The binder covers a surface of the bacterial ribonuclease P protein component where a helix lies beside several strands. Aromatic and aliphatic side chains form a patch in the middle, and arginines and lysines line the edges. The binder is a helical miniprotein of 75 residues. All structures and binding effects described here are computed, and none has been checked by experiment.

Target sequence: MKGFRLEKRRILGGRNEFNEIFNHGRRVSSKHFLLLTQKAEESKFAFTVSRKIGGAVRRNFAKRRLREILRLNQERLPEKIHIILQAKPGFERTNFELLSEEFVVLLKKIKPIN

Starting binder: QLPFGFFDALLAAIKHGEIDEFVAAAEKNGYSLEEIIEGMDIVLSLLEDKDPELLKKGEKAYKRLKKIEKKRKKQ

Here is the predicted structure of the unmutated complex.
């Protein structure tokens, strides 16, 4: 059993896509995550990190952990969705398994809408 | 009312050094300061990857936004 890679075209990249999700998407959060979601025609993801986490080295590690957490939980995501996933302050000091459990709970707040 | 959308308006404010004006406009349109800071964090993450030159102005805007936040926590 393997997780699958995020293909390049599954990455949010357009200004219009960011405006749509920020203005009209659903906002759900937890202690260490902010999740912005919007129904879409294909799944696309963006990973962002709070500046409060620290300098570039710490933010890069946080971003890598965000990507891994999303990848390991892709089967729990609604289909055809745009997601911005942000690491909030404290994420960088929290155990990976605890973060993964928190993310699963967070995903339960997103109802499947197709 | 924001003239474009939140993301484009924030980018314009960064480019022109108009963060105070942006914050006032966003709050009038129903965004909380917490939501504005979340949006700034998103924009800065993207500029870091896509436009490092503009990121310098973004860091300056971020410092100003944090001052606004700090003043409001003391009040």
């Amino acid at each position: 059993m393997k997780g699958f890679r995020l293909e390049k075209r599954r990455i949010l990249g357009g200004r219009n896509e960011f405006n749509e999700i920020f203005n009209h998407g659903r906002r759900v959060s937890s202690k260490h995550f902010l999740l912005l979601t919007q129904k879409a025609e294909e799944s696309k993801f963006a990973f962002t990190v709070s500046r409060k986490i620290g300098g570039a080295v710490r933010r890069n590690f946080a971003k890598r952990r965000l990507r891994e957490i999303l990848r390991l939980n892709q089967e729990r995501l609604p289909e055809k969705i745009h997601i911005i996933l942000q690491a909030k302050p404290g994420f960088e000091r929290t155990n990976f398994e605890l973060l993964s459990e928190e993310f699963v709970v967070l995903l339960k707040k997103i109802k499947p809408i197709n | 009312q924001l003239p474009f959308g939140f993301f484009d308006a924030l980018l314009a404010a960064i480019k022109h050094g108009e963060i105070d004006e942006f914050v006032a406009a966003a709050e009038k349109n129903g965004y909380s300061l917490e939501e504005i800071i979340e949006g700034m964090d998103i924009v800065l993450s993207l500029l870091e990857d896509k436009d490092p030159e503009l990121l310098k102005k973004g860091e300056k805007a971020y410092k100003r936004l944090k001052k606004i936040e700090k003043k409001r926590k003391k009040q």

At the outset, the binder's first helix lies against target F18, N19, F22 and N23. Its third helix crosses the strands, with acidic side chains reaching target R27, R51, R59 and K63. Each round mutates the reference, the best design so far, and is judged against it.

Round 1 makes F7→S in the first helix, where the phenylalanine rests against target F18 and N19. The mutation is predicted to be harmful. Serine keeps the backbone hydrogen bond to N19 and adds one from its side chain, but loses contact with F18. A small polar group is probably poor compensation for a ring covering a hydrophobic surface.

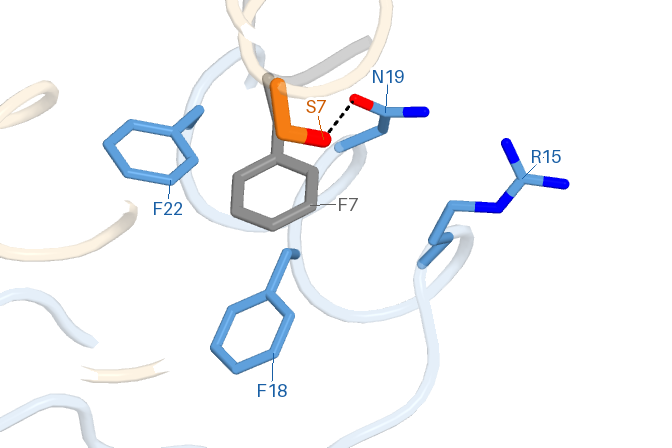
F7→S near target F18 and N19, with the old side chain in gray, the new one in orange and target residues in blue. Dashes in these pictures mark polar contacts in a single prediction; the description keeps to bonds found in a majority of the models.

Round 2 combines D8→E/E59→T. Binder D8 hydrogen-bonds to target N19, and binder E59, in the fourth helix, forms a salt bridge with target R51. Predicted affinity is about the same, so the reference stays. E8 gives up the hydrogen bonds but pairs with target R15, while T59 only grazes R51. One salt bridge may simply offset the loss of another.

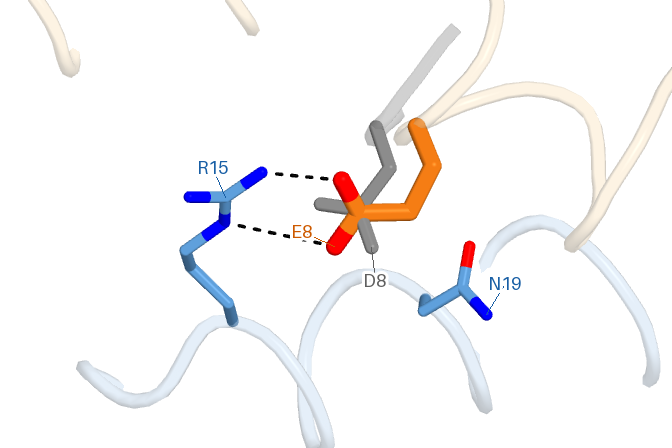
D8→E with target R15 and N19.

In round 3, L11→I/L44→F changes a leucine that just brushes target R15 and a third-helix leucine lying against target R51. The pair is predicted to destabilize the complex. Both new side chains touch those same arginines, but binder D41, S45 and E48 lose polar links to target S50, V49 and R51. The larger ring may disturb this stretch, although the two mutations cannot be separated.

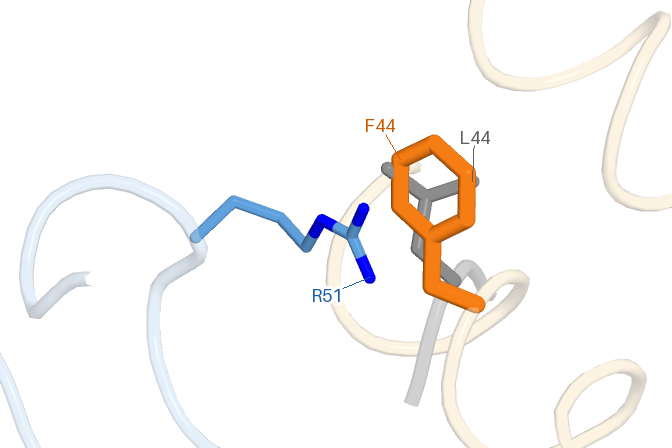
L44→F beside target R51.

Round 4 introduces G5→L in the loop before the first helix, where glycine makes only faint contact with target N19 and N23. Predicted affinity is higher, and this design becomes the reference. Leucine settles against N19, binder F7 now reaches target F22, and the backbone of binder F4 bonds to N23. Despite a few contacts lost elsewhere, the added side chain probably fills unused space and steadies the loop.

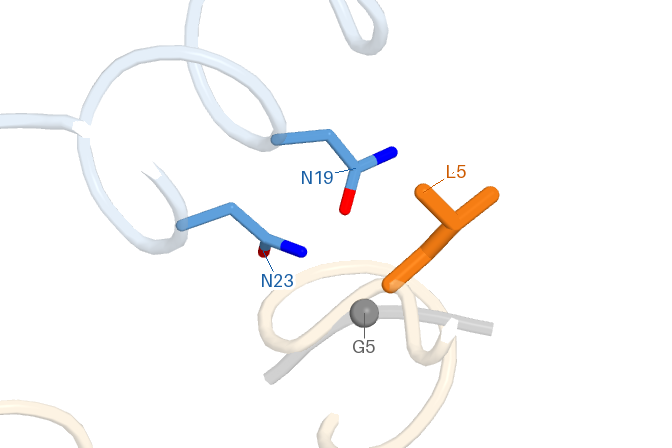
G5→L with target N19 and N23.

Round 5 tries F7→Y/E59→D. Binder F7 now touches target R15, F18, N19 and F22, while binder E59 pairs with target R51. The combination is predicted to be helpful, and both mutations are carried forward. Tyrosine retains the ring's contacts except R15, aspartate preserves the salt bridge, and binder K50 gains contacts with target G13 and F18. Keeping the chemistry while adjusting the shape may improve the fit, but neither mutation can be credited alone.

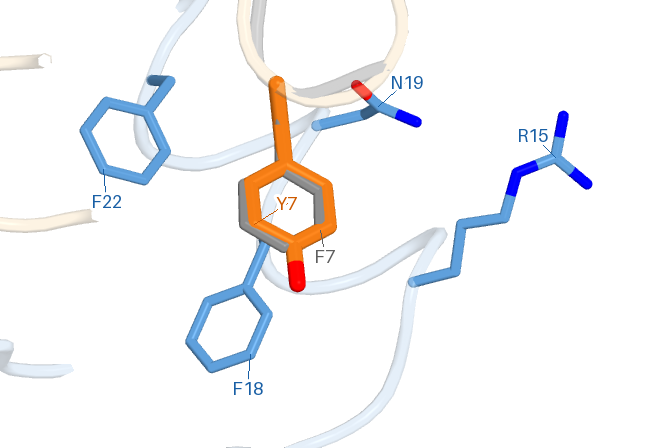
F7→Y among target R15, F18, N19 and F22.

Round 6 makes S45→M in the third helix. The serine sits against target T48 and hydrogen-bonds to the backbone of target V49. Predicted affinity is much lower. Methionine loses both interactions and lies against target R51 and R59, while binder E48 loses its salt bridge to R51. The site seems to need a small hydrogen-bonding group where the helix approaches the strand.

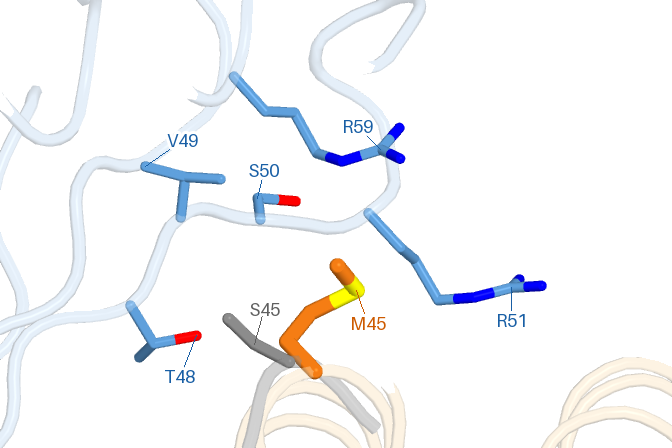
S45→M near target T48, V49, R51 and R59.

Round 7 pairs Y7→F/D49→Y, altering the ring against target F18, N19 and F22 and an aspartate salt-bridged to target K63. Together they are predicted to be harmful. F7 keeps the ring contacts and regains target R15, while Y49 trades the salt bridge for a hydrogen bond to target N60. Losing an acid on this basic surface is a plausible cause, though the reversal at position 7 may contribute.

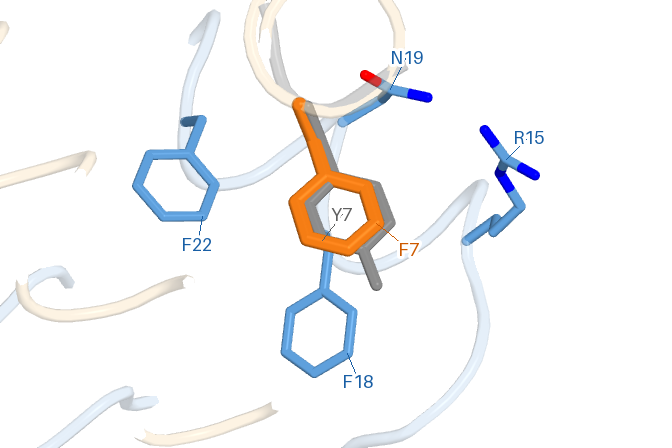
Y7→F with target R15, F18, N19 and F22.

In round 8, V43→I alters a third-helix residue touching target F22. The mutation is predicted to be harmless but brings no gain, and valine is kept. Isoleucine meets the same ring, so its extra carbon apparently fits without finding anything new to cover.

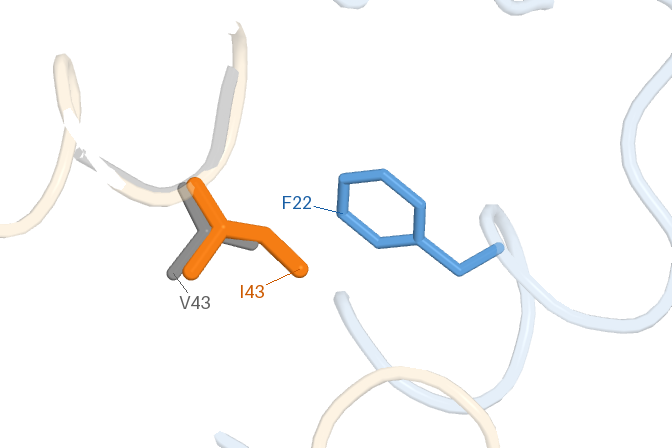
V43→I beside target F22.

Round 9 makes Y62→F in the fourth helix, where the tyrosine has only marginal contact with target K52. Predicted affinity is essentially unchanged, and the reference stands. Phenylalanine leans against target R51, and the hydroxyl seems dispensable at this edge of the interface.

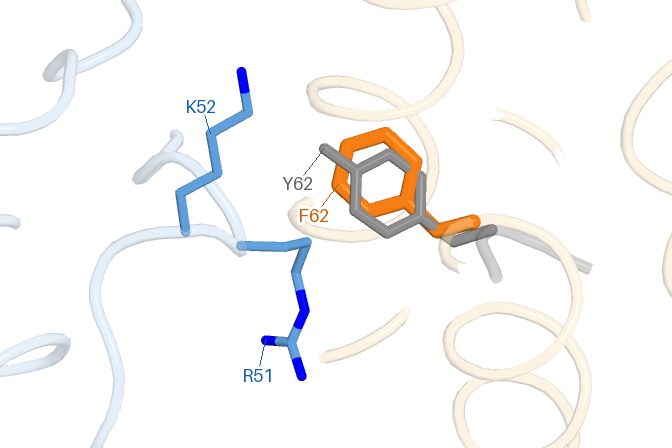
Y62→F near target R51 and K52.

Round 10 combines S45→W/Y62→E, replacing the serine that engages target T48 and V49 and the tyrosine near target K52. The complex is predicted to be strongly destabilized. Tryptophan touches target F47, T48, V49 and K63, and E62 forms a salt bridge with target R51. However, the hydrogen bond to V49 disappears, and binder I42 and L46 lose contact with target L36 and T48. As with methionine, bulk at position 45 is the likely problem, even when it adds contacts of its own.

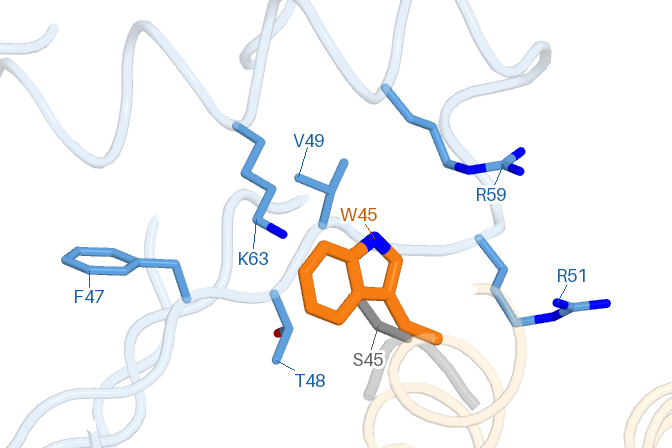
S45→W among target F47, T48, V49 and K63.

Round 11 introduces F4→R in the opening loop, at a residue that bonds to target N23 through its backbone. This is predicted to be very harmful. Arginine finds no lasting partner on the target, and binder Y31 loses a hydrogen bond to the backbone of target F22. The contacts do not explain so large an effect. The ring may help shape the loop, or a positive charge may be unwelcome near a basic target.

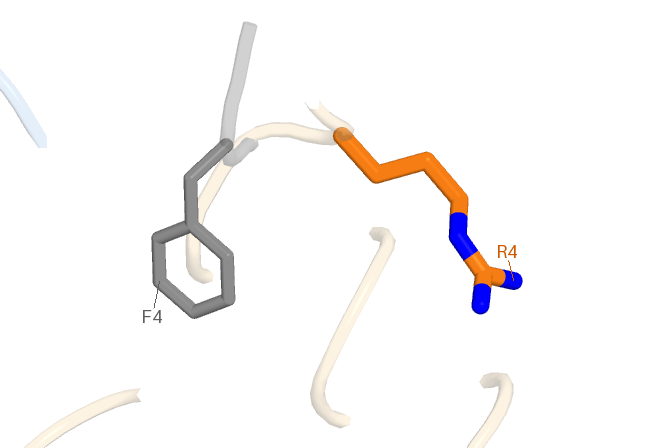
F4→R, with no target residue close enough to be drawn.

Round 12 makes S45→L, again changing the serine against target T48 and V49. Predicted affinity falls sharply. Leucine still touches T48 but cannot make the side-chain hydrogen bond to V49, and binder D41 loses its hold on target S50 and R51. Methionine, tryptophan and leucine are all larger than serine and all lack its hydroxyl, so size, hydrogen bonding or both could be responsible.

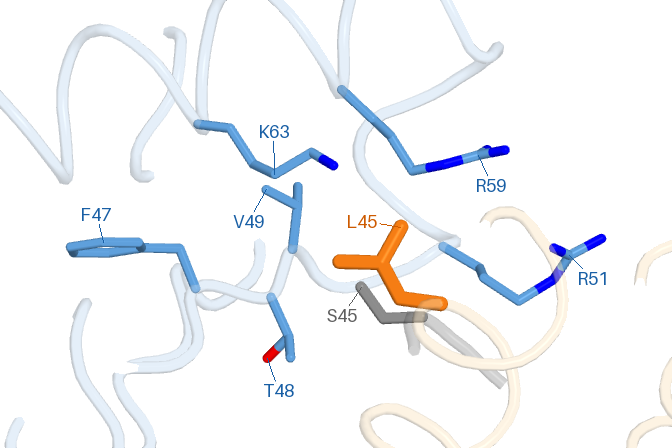
S45→L near target T48, V49 and R51.

Round 13 applies L46→A/E48→Y to the third helix. Binder L46 touches target F18 and T48, and binder E48 forms salt bridges with target R51 and R59. The pair is predicted to destabilize the complex severely. Alanine retains only F18, and tyrosine rests against target A56 with both salt bridges gone. Thinner hydrophobic packing and the lost charge probably both count, in unknown proportions.

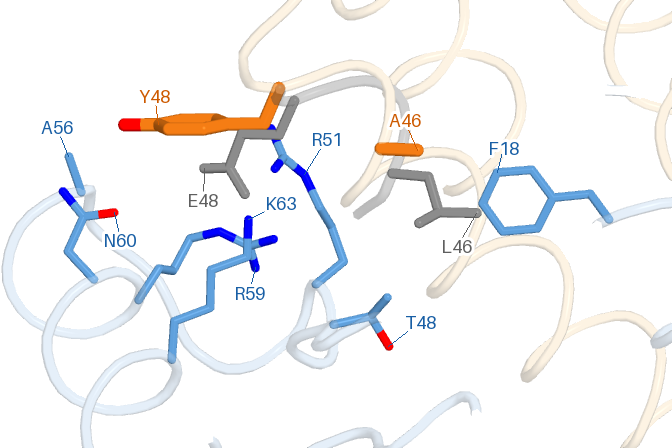
L46→A/E48→Y with target F18, T48, R51, A56 and R59.

In round 14, F4→E/E48→P replaces the loop residue bonded to target N23 and the glutamate between target R51 and R59. Predicted affinity is far lower. Proline has no stable target contact, and the backbone of E4 bonds to target N19, with which binder L5, Y7 and D8 all lose interactions. Proline removes the charge and is likely to distort the helix, but the shifted loop may also matter.

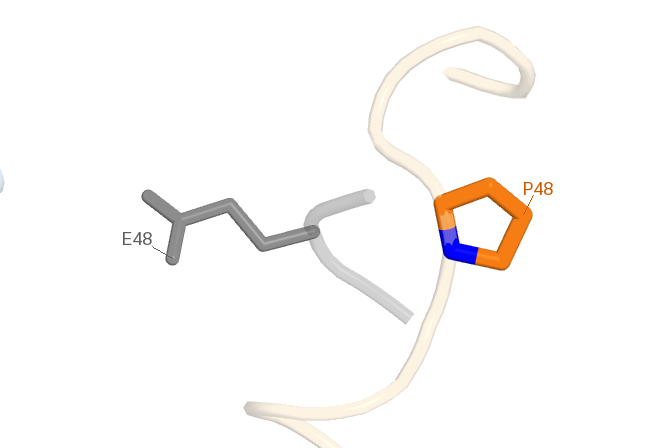
E48→P, with the old binder laid onto the new pose and no target residue close enough to be drawn.

Round 15 makes D8→H. In the current reference, this aspartate forms a salt bridge with target R15 and hydrogen-bonds to target N19. The mutation is predicted to be very harmful. The variant cannot be placed reliably on the target, so its contacts are unknown. Since glutamate was tolerated in round 2, the negative charge may be what this position needs.

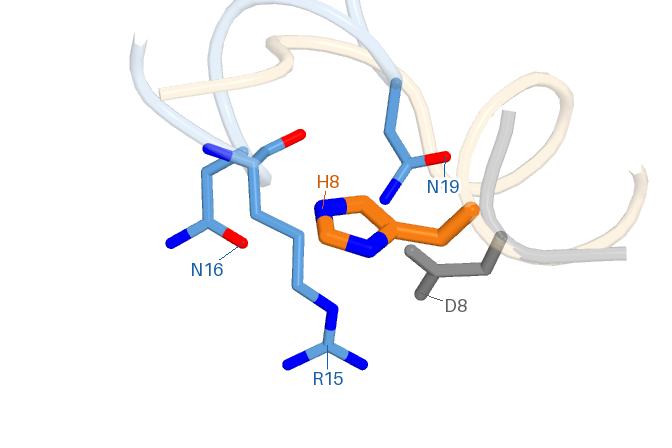
D8→H near target R15, N16 and N19, with the variant laid onto the earlier design's pose.

Round 16 combines Y31→F/E38→D. Binder Y31, in a loop, hydrogen-bonds to the backbone of target F22, while binder E38, in the third helix, pairs with target R27 and touches target L34. The pair is predicted to stabilize the complex and becomes the reference. F31 lies against F22 and target N23, D38 keeps both partners, and binder I42 gains contact with target Q86. The ring may seat better without its hydroxyl, or the shorter acid may let the helix settle closer.

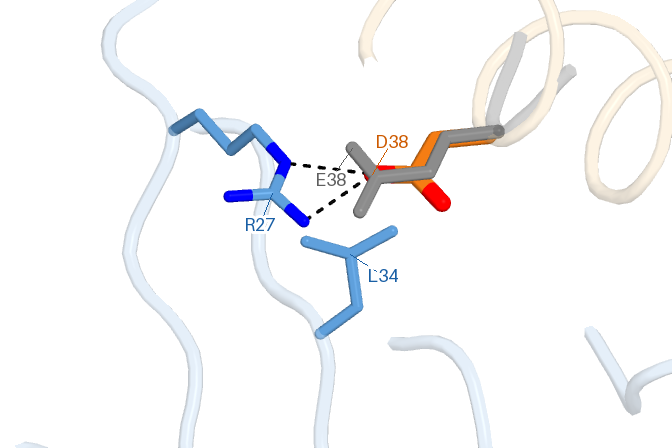
E38→D with target R27 and L34.

Round 17 tries F4→Y/L44→Y, at the loop residue bonded to target N23 and the leucine against target R51. Predicted affinity is lower. Y4 keeps its backbone bond, and Y44 touches R51 and bonds to it through the backbone. Meanwhile binder D41 and E48 lose their polar links to R51, and binder S45 loses contact with target T48. The echo of round 3 suggests that a ring at position 44 disturbs the arginine's other partners, although neither round changes this position alone.

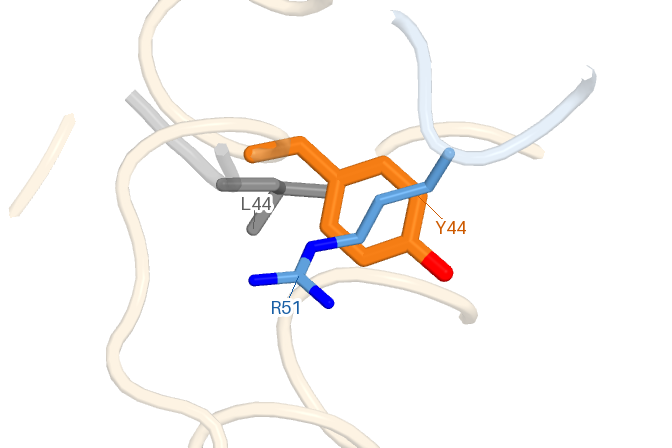
L44→Y beside target R51.

The best design is the one from round 16, carrying G5→L/F7→Y/Y31→F/E38→D/E59→D. Its predicted affinity is far higher than that of the starting binder, and its interface is modelled with confidence.

Final binder: QLPFLFYDALLAAIKHGEIDEFVAAAEKNGFSLEEIIDGMDIVLSLLEDKDPELLKKGDKAYKRLKKIEKKRKKQ

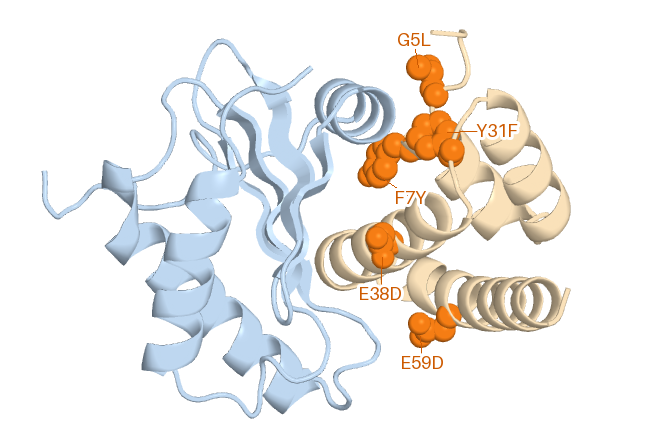
The final complex, with the target in pale blue, the binder in pale orange and side chains that differ from the start as orange spheres.

For this target, the predictions favor a hydrophobic center surrounded by acidic side chains. Target F18 and F22 are covered by binder F6, Y7, F31, I42, V43 and L46. Position 7 does best with an aromatic ring, while position 43 accepts valine or isoleucine. In the opening loop, leucine at position 5 against target N19 is preferred to glycine, and phenylalanine is the safest choice at position 4.

Around that center, the favored design places acids at binder positions 8 for target R15, 34 and 38 for R27, 48 for R51 and R59, 49 for K63, and 59 for R51. Binder S45 and D41 fasten the third helix to target residues 49 to 51 through hydrogen bonds, with leucine alongside at position 44. The predictions argue most strongly against bulky side chains at 45, histidine at 8 and arginine at 4. With less certainty, because those mutations came in pairs, they also argue against rings at 44, shrinking L46, and removing the charge at 48 or 49.